The target is a DUF3783 domain-containing protein from a Lachnospiraceae bacterium, and the sequence used here may be one domain of it.

Target sequence: MQLSSPAPFAMLYHLGNQDPYGHEIRQALRKLDISIRTLHEEDLERSVGSLCGLESSVGSLCGPESPVTPGPLTPSCTDLSGRSPAPDFPFLLMAFFPENLLDQLLHAMKEASIRIPYKAVLTKTNCTYRLRKLMEEVKSEHDTING

The site spans a helical face bearing target His23, Arg26, Gln27, Arg30 and Lys31, a loop and strand running from Asp33 to Thr38, and a neighboring patch around Pro6, Phe9 and Phe96. The binder is an antibody Fv, numbered sequentially along each chain.

Starting design: VH: EVQLVQSGPELKKPGASVKVSCKASGYTFTGYQINWVRQAPGQGLEWMGWIKVGTSESTYADDFKGRFVFSLDTSVSTAYLQISSLKAEDTAVYYCERRPLKRNWGQGTLVTVSS VL: DIQVTQSPSSLSASVGDRVTITCITSTDSGSVVNWYQQKPGKVPKLLISGTDTLQPGVPSRFSGSGSGTDFTLTISSLQPEDVATYYCLQLGDMLWTFGQGTKVEIK

All structures and binding outcomes here are computed, with no measurements behind them. Each mutant is made from and compared with the template, the best design so far.

## Light-chain V32D and G92Q

What happens when light-chain V32D and G92Q are made together?

Prediction: Affinity is expected to fall sharply. In the template, Val32 of CDR-L1 rests against target Gln27 and Arg30, while Gly92 of CDR-L3 grazes Arg30. The mutant cannot be placed reliably. Burying a charge or crowding the arginine could be responsible, but the edits are not separated.

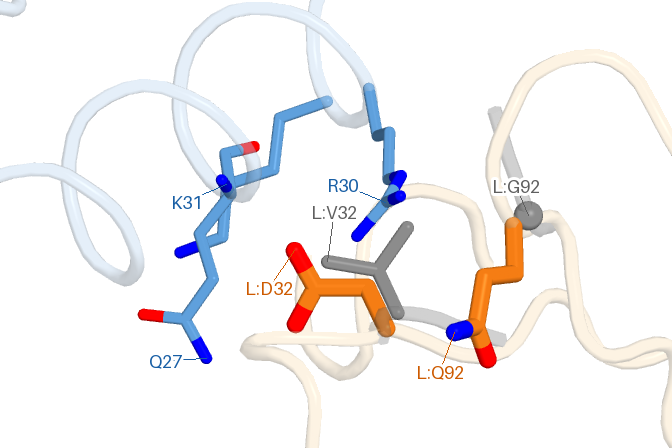
Light-chain V32D and G92Q, overlaid on the template's pose by target Gln27, Arg30 and Lys31, with old side chains gray, new ones orange and target residues blue. In every panel, a dashed line is a polar contact in that particular model; a bond that most other predictions lack is treated as absent in the text.

## Heavy-chain F29L, light-chain D93P

How does heavy-chain F29L fare alongside light-chain D93P?

Prediction: Predicted affinity is much lower, and the binding mode becomes uncertain. Phe29 of CDR-H1 only brushes target Leu3. Asp93 of CDR-L3, however, forms salt bridges with target Arg26 and Arg30, hydrogen-bonds to Thr38 and lies against Ile36. Proline cannot supply those polar interactions, making it the likelier cause.

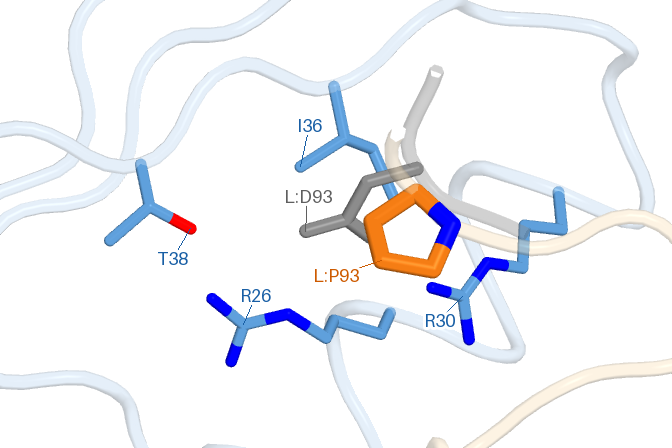
Light-chain D93P, overlaid on the template's pose near target Arg26, Arg30, Ile36 and Thr38.

## Heavy-chain F29W, Y32R and P100Q

What follows from combining heavy-chain F29W, Y32R and P100Q?

Prediction: The combination is expected to reduce affinity. Phe29 and Tyr32 of CDR-H1 skim the target's N-terminal stretch, and Pro100 of CDR-H3 sits against target Pro8 and Asp33. Losing proline's rigidity might loosen that loop, but with no dependable pose, no single edit can be blamed.

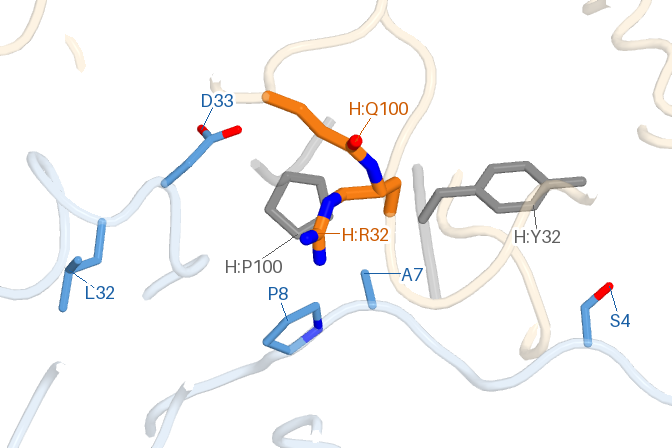
Heavy-chain P100Q and Y32R with target Ser4, Ala7, Pro8, Leu32 and Asp33.

## Heavy-chain V53I and T55V, light-chain S31D

What do heavy-chain V53I and T55V do with light-chain S31D?

Prediction: Predicted affinity stays about level. In CDR-H2, Ile53 remains peripheral, and Val55 meets target Pro6 and Gly53 just as threonine does. Light-chain Asp31 turns a faint contact into a salt bridge with target Arg30. Heavy-chain Lys52 also reaches target Phe9, and the light-chain Gly30 backbone bonds to target His23. These additions bring no net benefit, and the template stays.

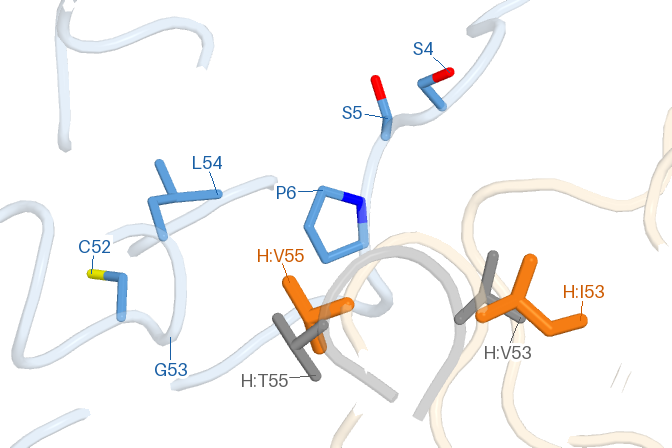
Heavy-chain T55V and V53I near target Ser4, Ser5, Pro6 and Gly53.

## Light-chain S31Y

What is the effect of light-chain S31Y?

Prediction: Affinity is expected to be essentially unchanged. Serine lies at the fringe of target Gln27 and Arg30, whereas tyrosine leans on Arg30. This CDR-L1 position seems tolerant, accommodating an acid or a ring without evident reward. The edit is not kept.

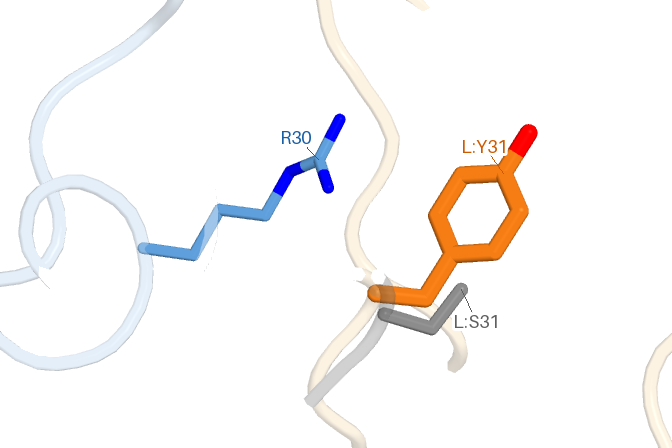
Light-chain S31Y beside target Arg30.

## Light-chain G30D and G50L

Where do light-chain G30D and G50L leave the design?

Prediction: Predicted affinity drops steeply. Gly30 of CDR-L1 hydrogen-bonds through its backbone to target Arg30, and Gly50 of CDR-L2 lies just beside target Lys31. No trustworthy pose emerges for the mutant. Either new side chain may obstruct the close approach to the helix that glycine permits.

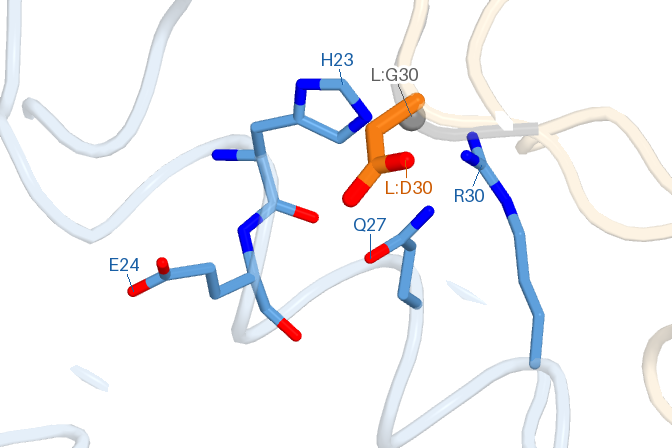
Light-chain G30D, overlaid on the template's pose by target His23, Glu24, Gln27 and Arg30.

## Light-chain D93V

What does light-chain D93V do alone?

Prediction: This edit is expected to reduce affinity greatly, and the complex is no longer modelled with confidence. Valine is near aspartate in size but cannot pair with target Arg26 and Arg30 or hydrogen-bond to Thr38. Together with the proline mutant, this suggests that the carboxylate anchors the interface.

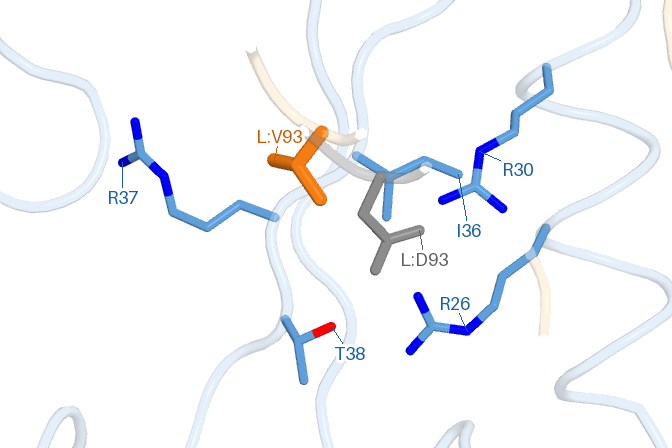
Light-chain D93V with target Arg26, Arg30, Ile36, Arg37 and Thr38.

## Light-chain G50Q

How does the design respond to light-chain G50Q?

Prediction: Predicted affinity is lower, with the pose left unresolved. Glycine makes only glancing contact with target Lys31. Since polar glutamine here and nonpolar leucine in the earlier pair both accompany losses, the position may simply lack room for a sizeable side chain.

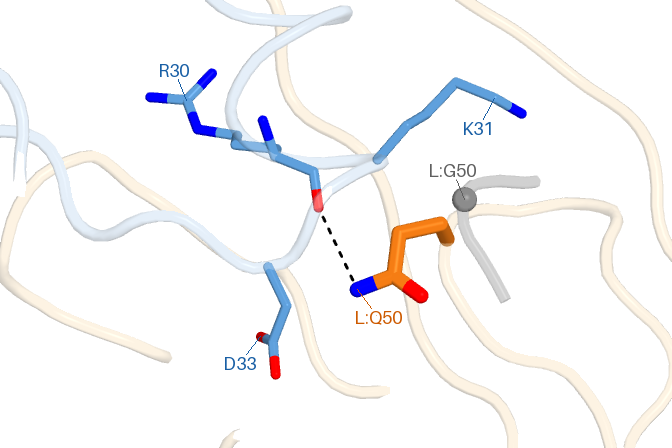
Light-chain G50Q near target Arg30, Lys31 and Asp33.

## Heavy-chain V53I and L101F, light-chain L91R

What comes of heavy-chain V53I and L101F plus light-chain L91R?

Prediction: Lower affinity is expected, and the docking is uncertain. Val53 borders the target's N-terminal stretch, Leu101 of CDR-H3 grazes target Asp33, and the Leu91 backbone in CDR-L3 bonds to target Arg30. V53I also appears in a neutral mutant, so suspicion falls on the others. Arg91 might repel Arg30, though that is not tested separately.

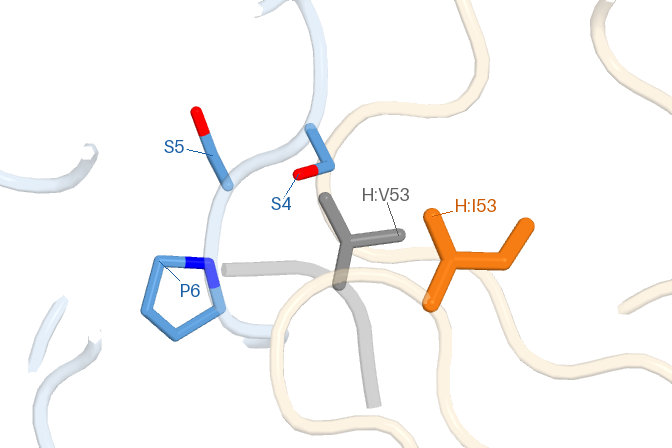
Heavy-chain V53I beside target Ser4, Ser5 and Pro6.

## Heavy-chain R103G

What does heavy-chain R103G mean for binding?

Prediction: The edit is expected to reduce affinity. Arg103 of CDR-H3 lies against target Asp33 and forms a salt bridge with it. Glycine gives up that pairing and may make the loop more flexible, either of which could explain why no convincing pose remains.

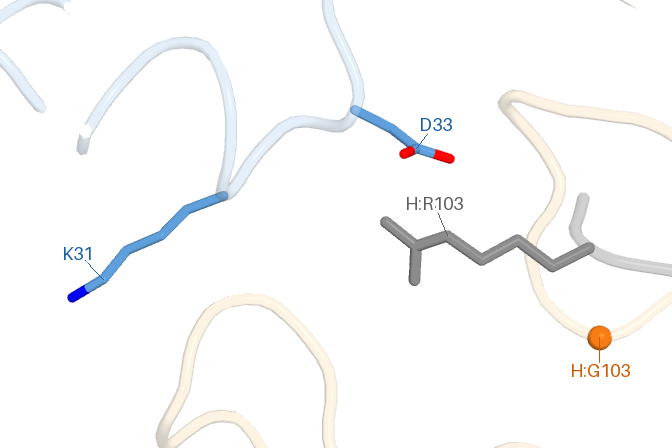
Heavy-chain R103G, overlaid on the template's pose near target Lys31 and Asp33.

## Light-chain M94E

How does light-chain M94E compare with the template?

Prediction: Predicted affinity is higher, and this mutant becomes the template. Met94 of CDR-L3 brushes target Ile36, while glutamate also edges toward Arg37. No salt bridge appears, so the benefit may come from longer-range attraction to this basic surface. Heavy-chain Lys52 now sits close to target Arg37, bringing like charges together.

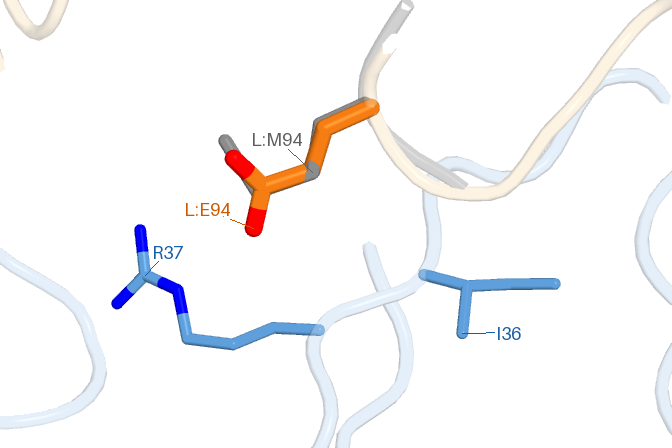
Light-chain M94E with target Ile36 and Arg37.

## Heavy-chain K52N

What changes with heavy-chain K52N?

Prediction: It is expected to enhance affinity substantially and is carried forward. In CDR-H2, neutral asparagine removes the positive charge beside target Arg37 and hydrogen-bonds to the backbone of target Ala7. Both effects plausibly contribute.

Elsewhere, heavy-chain Thr55 reaches target Phe96, and the light-chain Gly50 backbone bonds to target Lys31. Heavy-chain Arg99 loses some packing against target Asp33 but gains a hydrogen bond to Ser35.

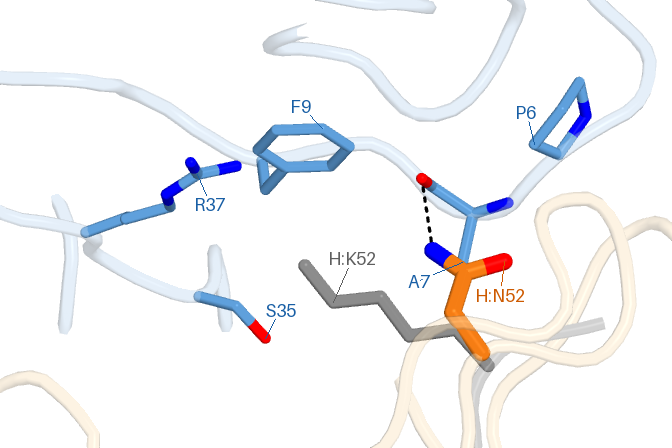
Heavy-chain K52N with target Pro6, Ala7, Phe9, Ser35 and Arg37.

## Light-chain G30Q

What results from light-chain G30Q?

Prediction: Predicted affinity declines, so glycine stays. Glutamine settles against target His23, but the backbone hydrogen bond from this position to target Arg30 disappears. So do the backbone bonds from light-chain Asp28 to target His23 and from light-chain Ser29 to Arg30, along with heavy-chain Arg99's bond to the target Asp33 backbone. Glycine probably allows a CDR-L1 shape that larger residues disturb, consistent with the earlier G30D mutant.

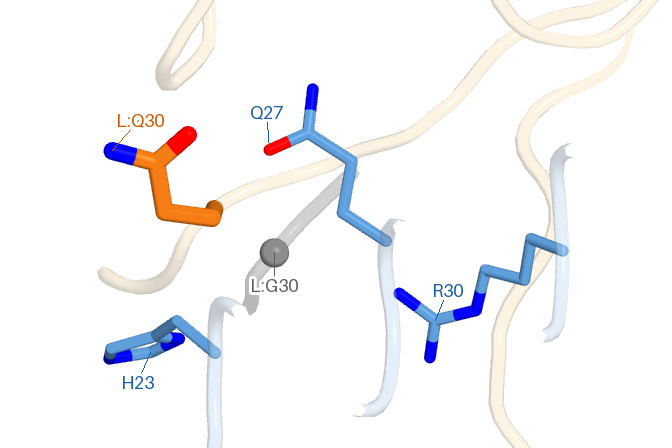
Light-chain G30Q near target His23, Gln27 and Arg30.

## Heavy-chain G31D and T55I, light-chain S29D

How do heavy-chain G31D and T55I perform with light-chain S29D?

Prediction: Together they are expected to enhance affinity, and all three enter the template. Where glycine only skims the target, heavy-chain Asp31 of CDR-H1 rests on target Ser4, hydrogen-bonds to the Ser5 backbone and pairs backbone to backbone with Ala7. Ile55 extends threonine's contact with target Pro6 and Phe96 to Phe9 and Gly53, suiting this nonpolar patch. Light-chain Asp29 keeps serine's backbone bond to target Arg30 and adds a salt bridge. The credit cannot be divided among them.

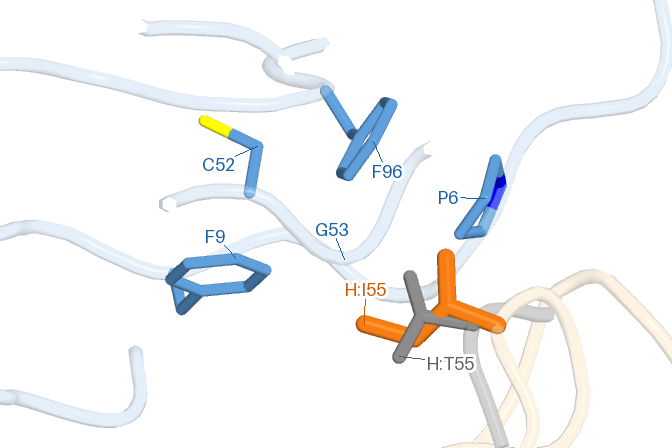
Heavy-chain T55I with target Pro6, Phe9, Cys52, Gly53 and Phe96.

## Light-chain D29W

What happens with light-chain D29W?

Prediction: Predicted affinity is lower, and aspartate is retained. Tryptophan spreads across target Gly16, Asn17, His23 and Arg26 and hydrogen-bonds to Asn17, but forfeits both the salt bridge and the backbone bond to target Arg30. The broader contact apparently cannot make up for releasing that arginine.

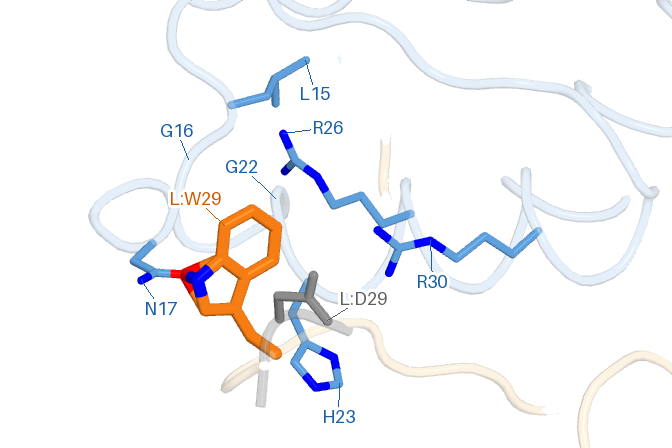
Light-chain D29W near target Gly16, Asn17, His23, Arg26 and Arg30.

## Heavy-chain E57F, light-chain W96Q

What is the outcome of heavy-chain E57F with light-chain W96Q?

Prediction: Little change in affinity is expected, so neither edit is adopted. In CDR-H2, Phe57 replaces a salt bridge to target Arg37 with packing against it. In CDR-L3, Gln96 loses tryptophan's faint contact with target Asp33. Light-chain Asp93 and Glu94 gain backbone pairing with target Ile36, while heavy-chain Arg99 trades hydrogen bonds to target Ser35 and the Asp33 backbone for packing on Ser35. Gains and losses may cancel.

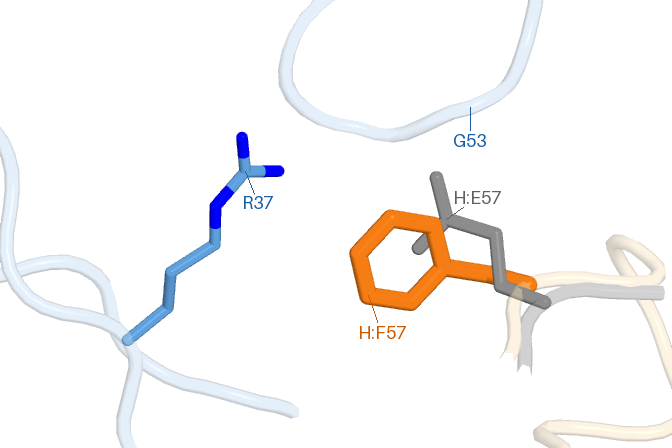
Heavy-chain E57F with target Arg37 and Gly53.

## Heavy-chain W50T, light-chain W96D

What do heavy-chain W50T and light-chain W96D do together?

Prediction: Predicted affinity rises, and both edits are kept. Heavy-chain position 50 has no lasting target contact before or after, and Asp96 loses tryptophan's slight touch on target Asp33. Light-chain Glu94 gains backbone pairing with target Ile36, while heavy-chain Arg99 loses its hydrogen bonds to target Ser35 and the Asp33 backbone. Similar shifts occur in the neutral W96Q mutant, so the contacts do not explain the gain. An indirect effect on loop packing or charge is possible.

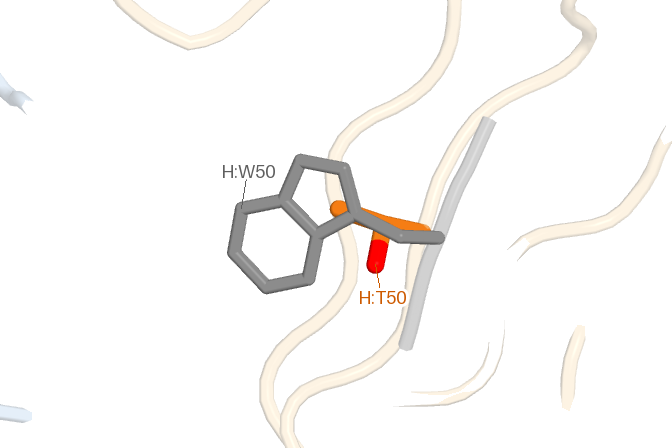
Heavy-chain W50T, with no target residue close enough to be drawn.

## What the predictions favor

The best design carries heavy-chain G31D, W50T, K52N and T55I with light-chain S29D, M94E and W96D. Its predicted affinity is much higher than the starting design's, and its interface is modelled with confidence.

Final design: VH: EVQLVQSGPELKKPGASVKVSCKASGYTFTDYQINWVRQAPGQGLEWMGTINVGISESTYADDFKGRFVFSLDTSVSTAYLQISSLKAEDTAVYYCERRPLKRNWGQGTLVTVSS VL: DIQVTQSPSSLSASVGDRVTITCITSTDDGSVVNWYQQKPGKVPKLLISGTDTLQPGVPSRFSGSGSGTDFTLTISSLQPEDVATYYCLQLGDELDTFGQGTKVEIK

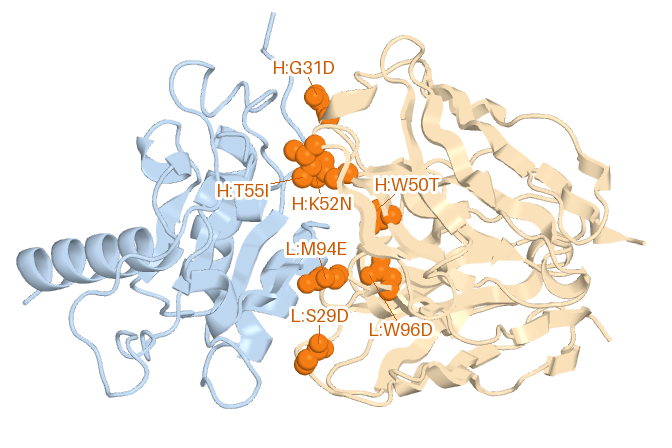
The final complex, with the target pale blue, the binder pale orange and side chains that differ from the start as orange spheres.

Against the target's basic helix, the predictions favor well-placed light-chain acids: above all Asp93 for target Arg26 and Arg30, with Asp29 for Arg30 and the untested Asp52 for Lys31. They also favor glycine at light-chain 30 and 50, where the backbone bonds to the helix. Light-chain Val32 and Leu91 pack against it and seem safest left alone.

Target Asp33 calls for positive charge, supplied by heavy-chain Arg103 and Arg99. Near target Arg37, the predictions prefer glutamate at light-chain 94 and neutral asparagine at heavy-chain 52, while heavy-chain Glu57 provides a salt bridge that may be replaceable. On evidence from combined edits, heavy-chain Ile55 suits the target's Pro6, Phe9 and Phe96 patch, and heavy-chain Asp31 suits the nearby backbone.

The changes to avoid are removing light-chain Asp93 or heavy-chain Arg103, enlarging those light-chain glycines, placing positive charge beside target Arg37, and trading polar bonds to target Arg30 for bulk.